Biochemist: The target is a halobacterial output domain-containing protein from Arthrobacter, possibly just one domain of it. Its sequence is: MSGITEVFVATHDAAVQRAAALDKALEAIGEGGTQVEIPDAPHTRINGITDWEIERLGQLAGQAVHSVGEDELAIADVASETLYVAPESMVRALADLLAETSDDGAPVLPDVAAAWASEEDMPLSGDAAVESVKRIGELAADAAEDGRQQLYVWSGTESV

The starting design is an 82-residue minibinder: SNIYLEKLYESLKKFLKDNPLEVNLGKSPDGLIDSVKEELRKARSPESRFVRDLITAAINEGDEEKNKKLVAEVIKKAFKEQ

The predicted pose of the binder on its target:
Amino acid sequence: MSGITEVFVATHDAAVQRAAALDKALEAIGEGGTQVEIPDAPHTRINGITDWEIERLGQLAGQAVHSVGEDELAIADVASETLYVAPESMVRALADLLAETSDDGAPVLPDVAAAWASEEDMPLSGDAAVESVKRIGELAADAAEDGRQQLYVWSGTESV
Amino acid sequence: SNIYLEKLYESLKKFLKDNPLEVNLGKSPDGLIDSVKEELRKARSPESRFVRDLITAAINEGDEEKNKKLVAEVIKKAFKEQ
């Protein structure tokens, strides 16, 4: 099953609206249909993964920065099977990863990206995995700057 | 009312129809929940993800200890009906 996943920053109401638009856009592509307007938000899109892989990244980040707290994505809206939200501790761990260093002073983020890329069936490796983790960490940092914003994960599945 | 429990029962029942799981239903509520969540993680599909997260949401909707017992009862019911 092919996945398309977005990680993005929004307020709750904006995230629900954006996820509904993303759902419609995915459905329209499958039917050759009308272009759907997607509300703007800071985001990154990764093909070939799902919210399972994003949750795993958040858990690896938490382990690397010695985070305490919730390490699972949560349903953002019971009416949506595609939209999840990262708990505050996961957001903080992902953001902290950008500057985290080992005892030797070496950056930890490349090691986390490598561990993530080594997970079963991961389509990302090497520099692409590092860049994706950096981008997700940057989005997490953005979400942490405003108490009304959170880090959301939208995951869609192509039917083709 | 716990909206997640109602959705959990229907979603888990639908999932099990096509994806049988092997868990020990005689475990404590915590043990059963942990076992089911782990099997859903191993299944690693969008459907298993949604079911796993409904379990978490149902537990967190108020009194966790009370809700764990209710979730365990819903799980047992769904397994017995497959």

Where is the site?

Structural biologist: It spans the target's helical residues D51, W52, E53 and E55, strand residue Y84, and loops that include E70, E72, I75, V78, S80, E81, E120 and D121. All structures and binding effects here are computed, and none has been checked by experiment.

Biochemist: The first mutant changes F to M at position 50, in the binder's third helix.

Structural biologist: The starting design has no reliable placement on the target, so F50 has no assignable partners. Methionine underperforms in silico. Its placement is also uncertain, leaving no contacts to explain why.

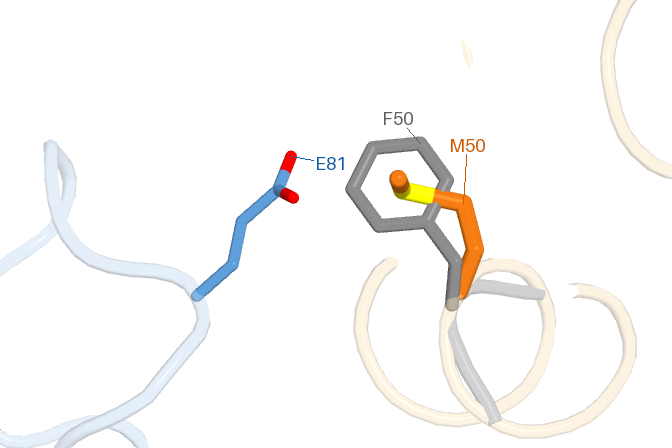
F to M at position 50 near target E81, with the old binder laid onto the new pose (old side chain gray, new orange, target residues blue). Dashes in these pictures mark polar contacts in a single prediction; the discussion ignores those that don't recur across predictions.

Biochemist: What about R to L at position 41, in the second helix?

Structural biologist: R41 likewise has no defined partners. The substitution is predicted to be advantageous, and this becomes the current lead. The binder now docks convincingly, with L41 against target W52, so nonpolar contact with that ring may help.

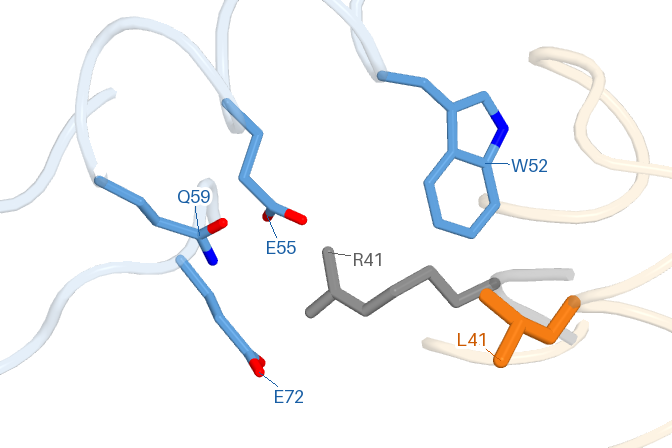
R to L at position 41, with target W52, E55, Q59 and E72.

Biochemist: And F to Y at position 50?

Structural biologist: Binder F50 now rests against target I75, S80 and E81, with a backbone hydrogen bond to Y84. Tyrosine is predicted to be damaging, and the docking becomes uncertain. Since methionine also falls short, this spot may favor a ring without a hydroxyl.

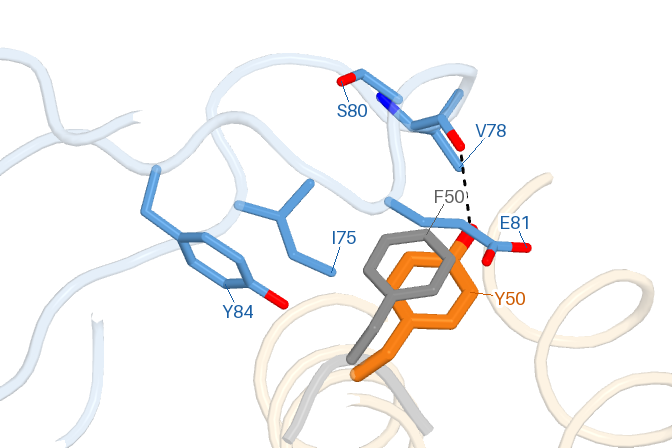
F to Y at position 50, with target I75, V78, S80, E81 and Y84.

Biochemist: Next is S to M at position 45, in a binder loop.

Structural biologist: S45 makes a backbone hydrogen bond to target W52. Methionine is predicted to be tolerated, without displacing the current lead. It reaches target M1 and keeps the bond, which presumably depends little on the side chain.

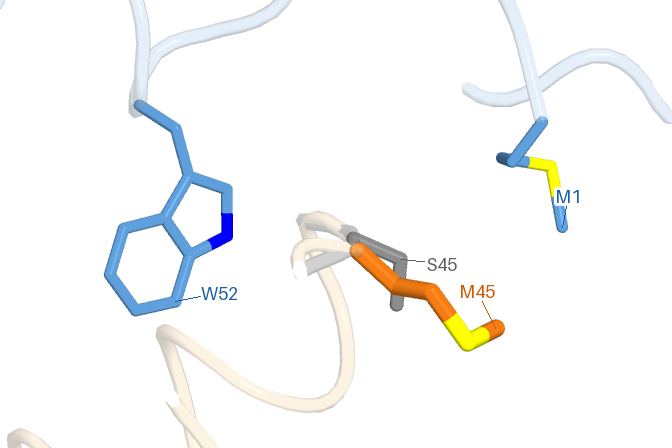
S to M at position 45, with target M1 and W52.

Biochemist: What about its neighbor, R to E at position 44?

Structural biologist: R44 lies along target W52 and forms a salt bridge with target E53. The mutant underperforms badly in silico and has no dependable placement. Reversing the charge probably turns attraction into repulsion.

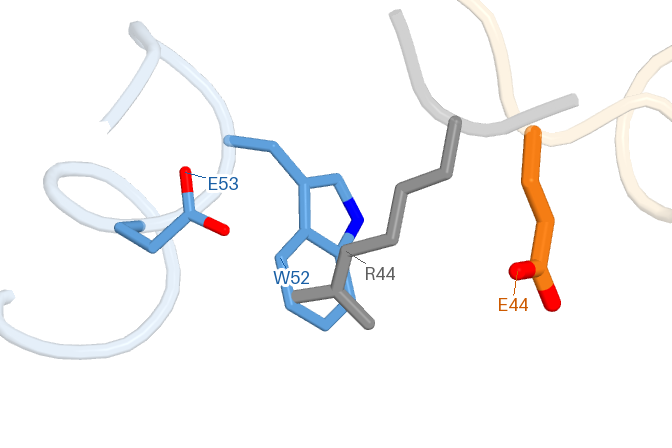
R to E at position 44, with target W52 and E53.

Biochemist: Now K to L at position 7, K to R at position 14 and L to V at position 54, together.

Structural biologist: In the binder's first helix, K7 touches target V78 and K14 pairs with target E81, while L54 in the third meets target I75. The combination is predicted to be severely damaging, and the docking dissolves. Valine may be too short to reach I75, but no single substitution can be blamed.

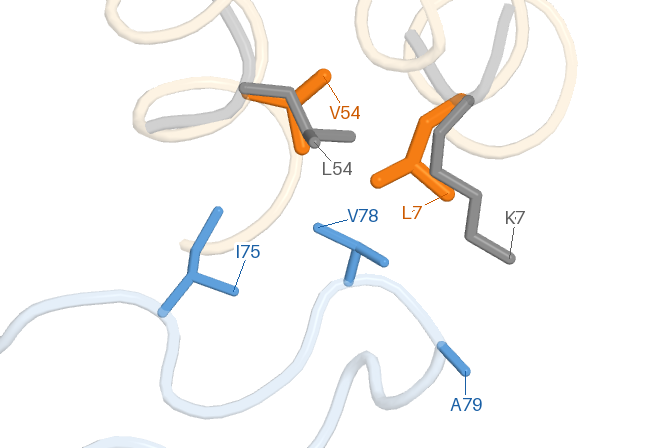
L to V at position 54 and K to L at position 7, with target I75, V78 and A79.

Biochemist: And K to E at position 7, alone?

Structural biologist: That replaces the lysine beside target V78. Glutamate underperforms in silico, leaving the binder's position unresolved. Its shorter chain and negative charge may suit this acidic target poorly.

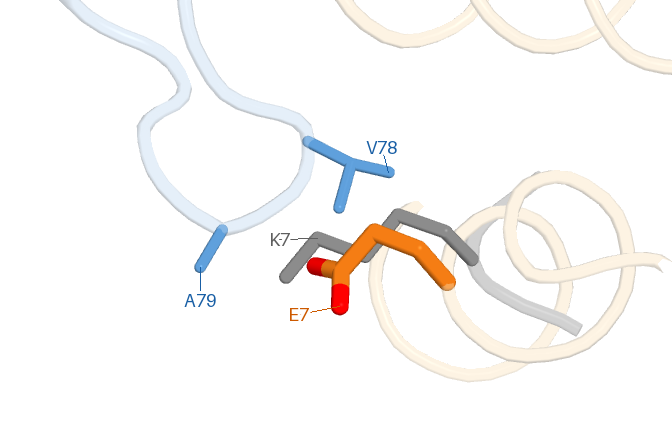
K to E at position 7, with target V78 and A79.

Biochemist: How does R to Y at position 52 fare?

Structural biologist: Binder R52, in the third helix, leans on target W52. The prediction is essentially unchanged, so the current lead stays. Tyrosine finds no consistent partner and binder P46 loses target T157, suggesting that both contacts are dispensable here.

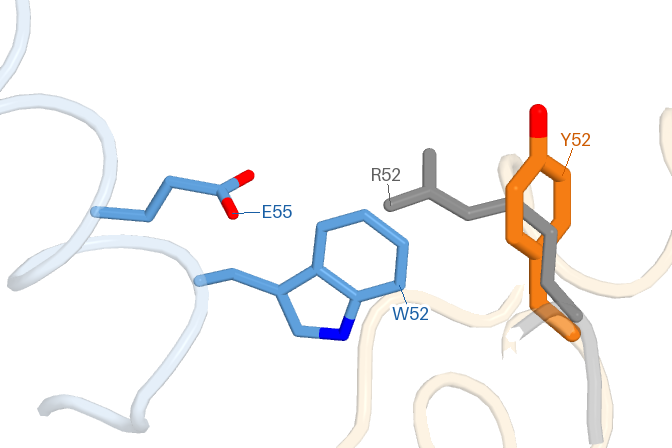
R to Y at binder position 52, with target W52 and E55.

Biochemist: Take I to V at position 3, R to Y at position 49 and F to W at position 50.

Structural biologist: Binder I3 grazes target V78, and F50 sits by target I75. R49, in the third helix, contacts target W52 and Y84, pairs with E55 and hydrogen-bonds to the L73 backbone. Heavy damage is predicted, with no trustworthy docking. Lost charge or crowding by the new rings could be responsible.

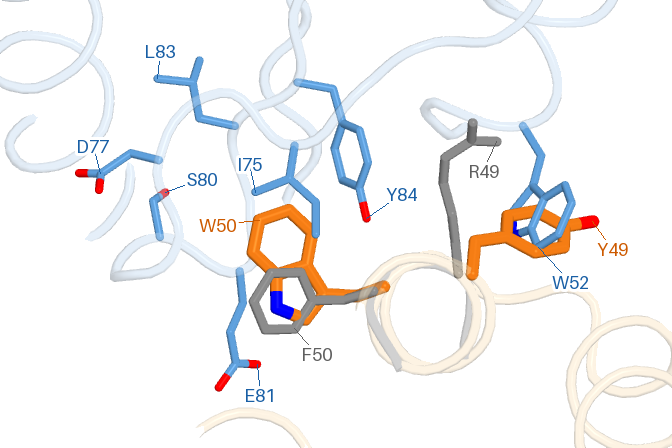
F to W at position 50 and R to Y at position 49, laid onto the earlier pose, with target W52, I75, E81 and Y84.

Biochemist: What about only R to K at position 49?

Structural biologist: This is the same arginine, paired with target E55. Lysine outperforms it by a wide margin in silico, and the mutant becomes the current lead. K49 keeps the salt bridge and nestles against target D51, W52 and E55. Binder R52 gains salt bridges to target E55 and E72, although binder D53 loses a hydrogen bond to target Y84 and approaches the like-charged E55. The slimmer cation may let the helix seat better.

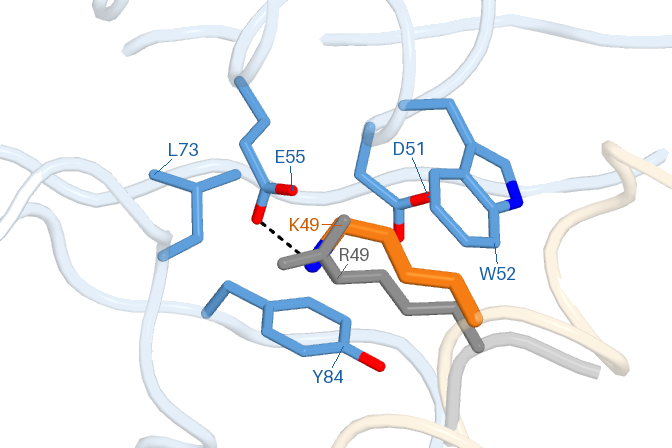
R to K at position 49, with target D51, W52, E55, L73 and Y84.

Biochemist: Further along that helix, T to K at position 56?

Structural biologist: T56 has no regular partner on the target. Lysine is predicted to be tolerated, with no real gain, and is not kept. It does bridge to target E70 and E72, but exposed ion pairs often add little because water competes for them.

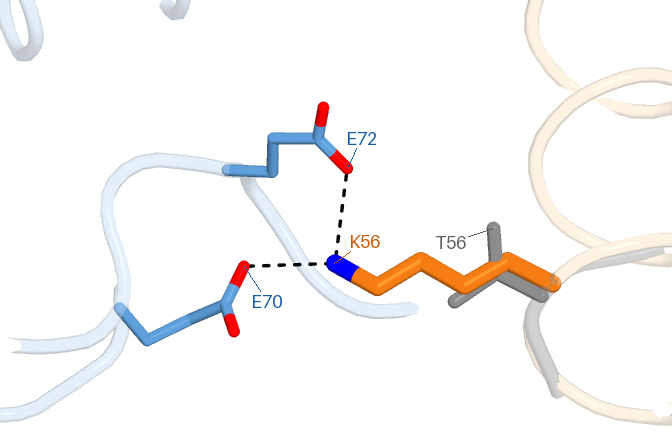
T to K at position 56, with target E70 and E72.

Biochemist: And K to V at position 49?

Structural biologist: K49 touches target D51 and W52 and pairs with E55. Valine is predicted to be highly damaging, and no clear binding arrangement remains. It probably lacks the necessary reach and charge.

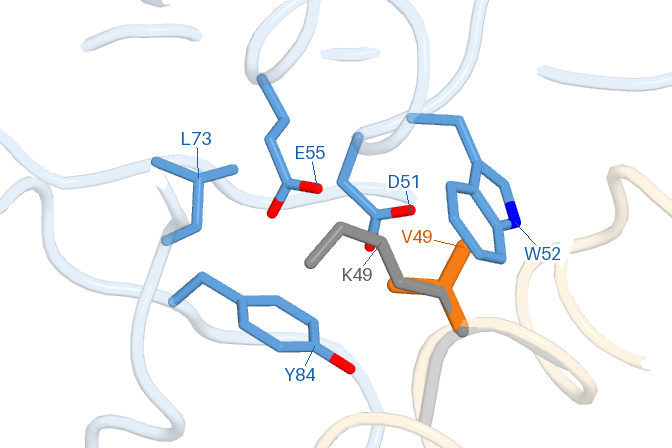
K to V at position 49, laid onto the earlier pose, with target D51, W52, E55, L73 and Y84.

Biochemist: Consider L to V at position 40, L to F at position 41 and L to G at position 54.

Structural biologist: Binder L40 brushes target W52, L41 presses against it, and L54 meets target I75. This mutant greatly underperforms in silico and cannot be placed reliably. Glycine removes a nonpolar side chain and may loosen the helix, though the other substitutions could contribute.

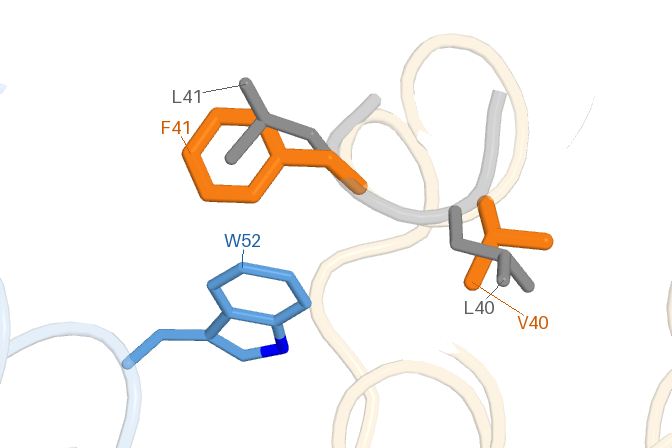
L to F at position 41 and L to V at position 40, laid onto the earlier pose, with target W52.

Biochemist: What about L to R at position 41, restoring the original residue?

Structural biologist: L41 is still against target W52. This time arginine is predicted to be advantageous, giving a new current lead. It keeps the W52 contact, while binder R44 gains a salt bridge to target D121, P46 meets target S155, and R52 loses target E72. The preference at 41 apparently depends on context, since lysine now occupies position 49.

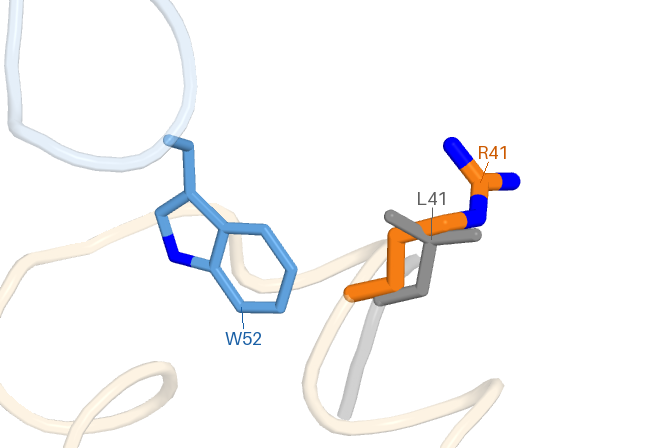
L to R at position 41, with target W52.

Biochemist: Then R to Q at position 44, K to V at position 49 and F to V at position 50.

Structural biologist: Binder R44 engages target W52, E53, E120 and D121, K49 pairs with target E55, and F50 covers target I75. The set is predicted to be very damaging, with the docking left ambiguous. Two positive charges and a ring disappear, and valine at 49 could suffice, given its earlier effect alone.

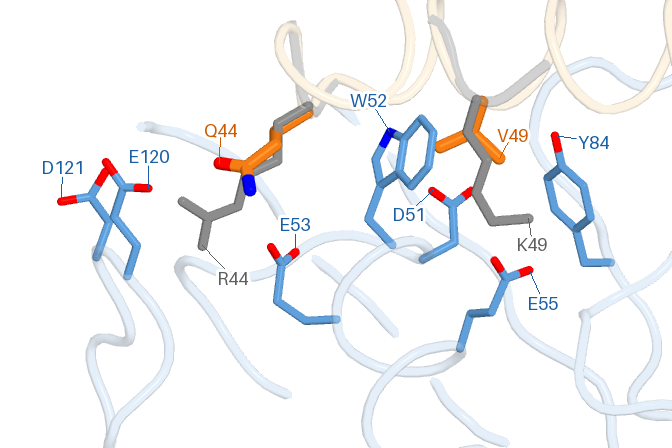
R to Q at position 44 and K to V at position 49, with target W52, E53, E55, E120 and D121.

Biochemist: How about R to Y at position 52, D to G at position 53 and T to K at position 56?

Structural biologist: Binder R52 touches target W52 and pairs with E55, and T56 has no lasting contact. Binder D53 touches target I75 and Y84, close to the negative E55 and E72. The mutant outperforms the current lead in silico and replaces it. Y52 lies against target W52 and hydrogen-bonds to E72, G53 skims I75, and K56 bridges to E70 and E72. Relief of charge repulsion is plausible, as the substitutions at 52 and 56 were each neutral earlier. But those backgrounds differed, and glycine is never tested alone.

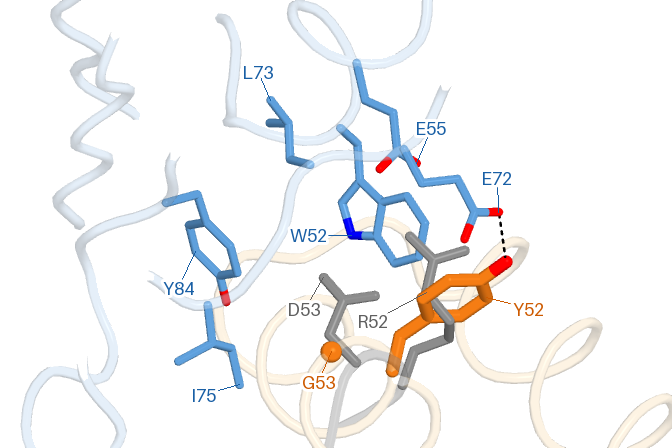
R to Y at position 52 and D to G at position 53, with target W52, E55, E72, I75 and Y84.

Biochemist: And I to K at position 3, F to D at position 50 and K to L at position 56?

Structural biologist: Binder I3 lightly contacts target V78, F50 lies by target I75 and E81, and K56 pairs with target E70 and E72. In silico, the mutant underperforms sharply and loses its defined placement. Aspartate near E81 is a likely culprit, though it is not isolated.

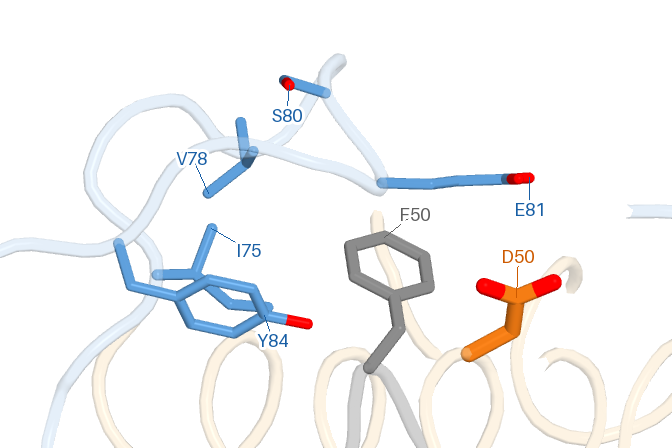
F to D at position 50, with target I75, V78, S80, E81 and Y84.

Biochemist: Which design is best overall?

Structural biologist: The one carrying K49, Y52, G53 and K56, with R41 restored. It far outperforms the start in silico and has a confidently predicted interface. Its sequence is: SNIYLEKLYESLKKFLKDNPLEVNLGKSPDGLIDSVKEELRKARSPESKFVYGLIKAAINEGDEEKNKKLVAEVIKKAFKEQ

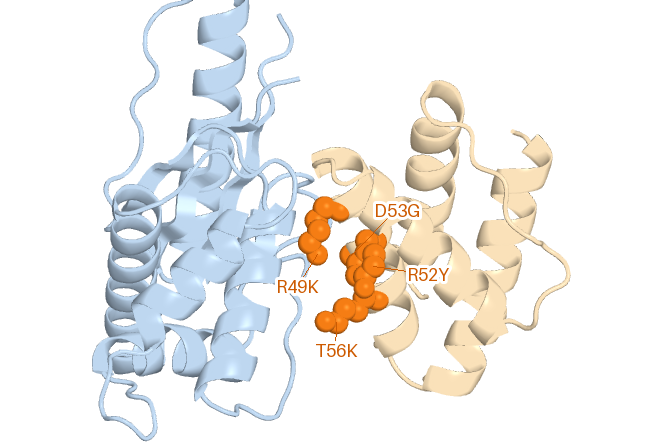
The final complex, with the target pale blue, the binder pale orange and side chains that differ from the start as orange spheres.

Biochemist: So what does this target want from a binder?

Structural biologist: The predictions favor surrounding target W52 with long or aromatic side chains, here binder R41, R44, K49 and Y52. They favor positive charges facing its acids, especially lysine at 49 for target E55 and arginine at 44 for target E53, E120 and D121. Binder K56 adds salt bridges of less certain value. On the nonpolar side, they favor phenylalanine at 50, with L54 beside it against target I75, and binder Y4 and K7 against target V78. Avoid glutamate at 7 or 44, valine at 49, methionine or tyrosine at 50, and probably an acid at 53.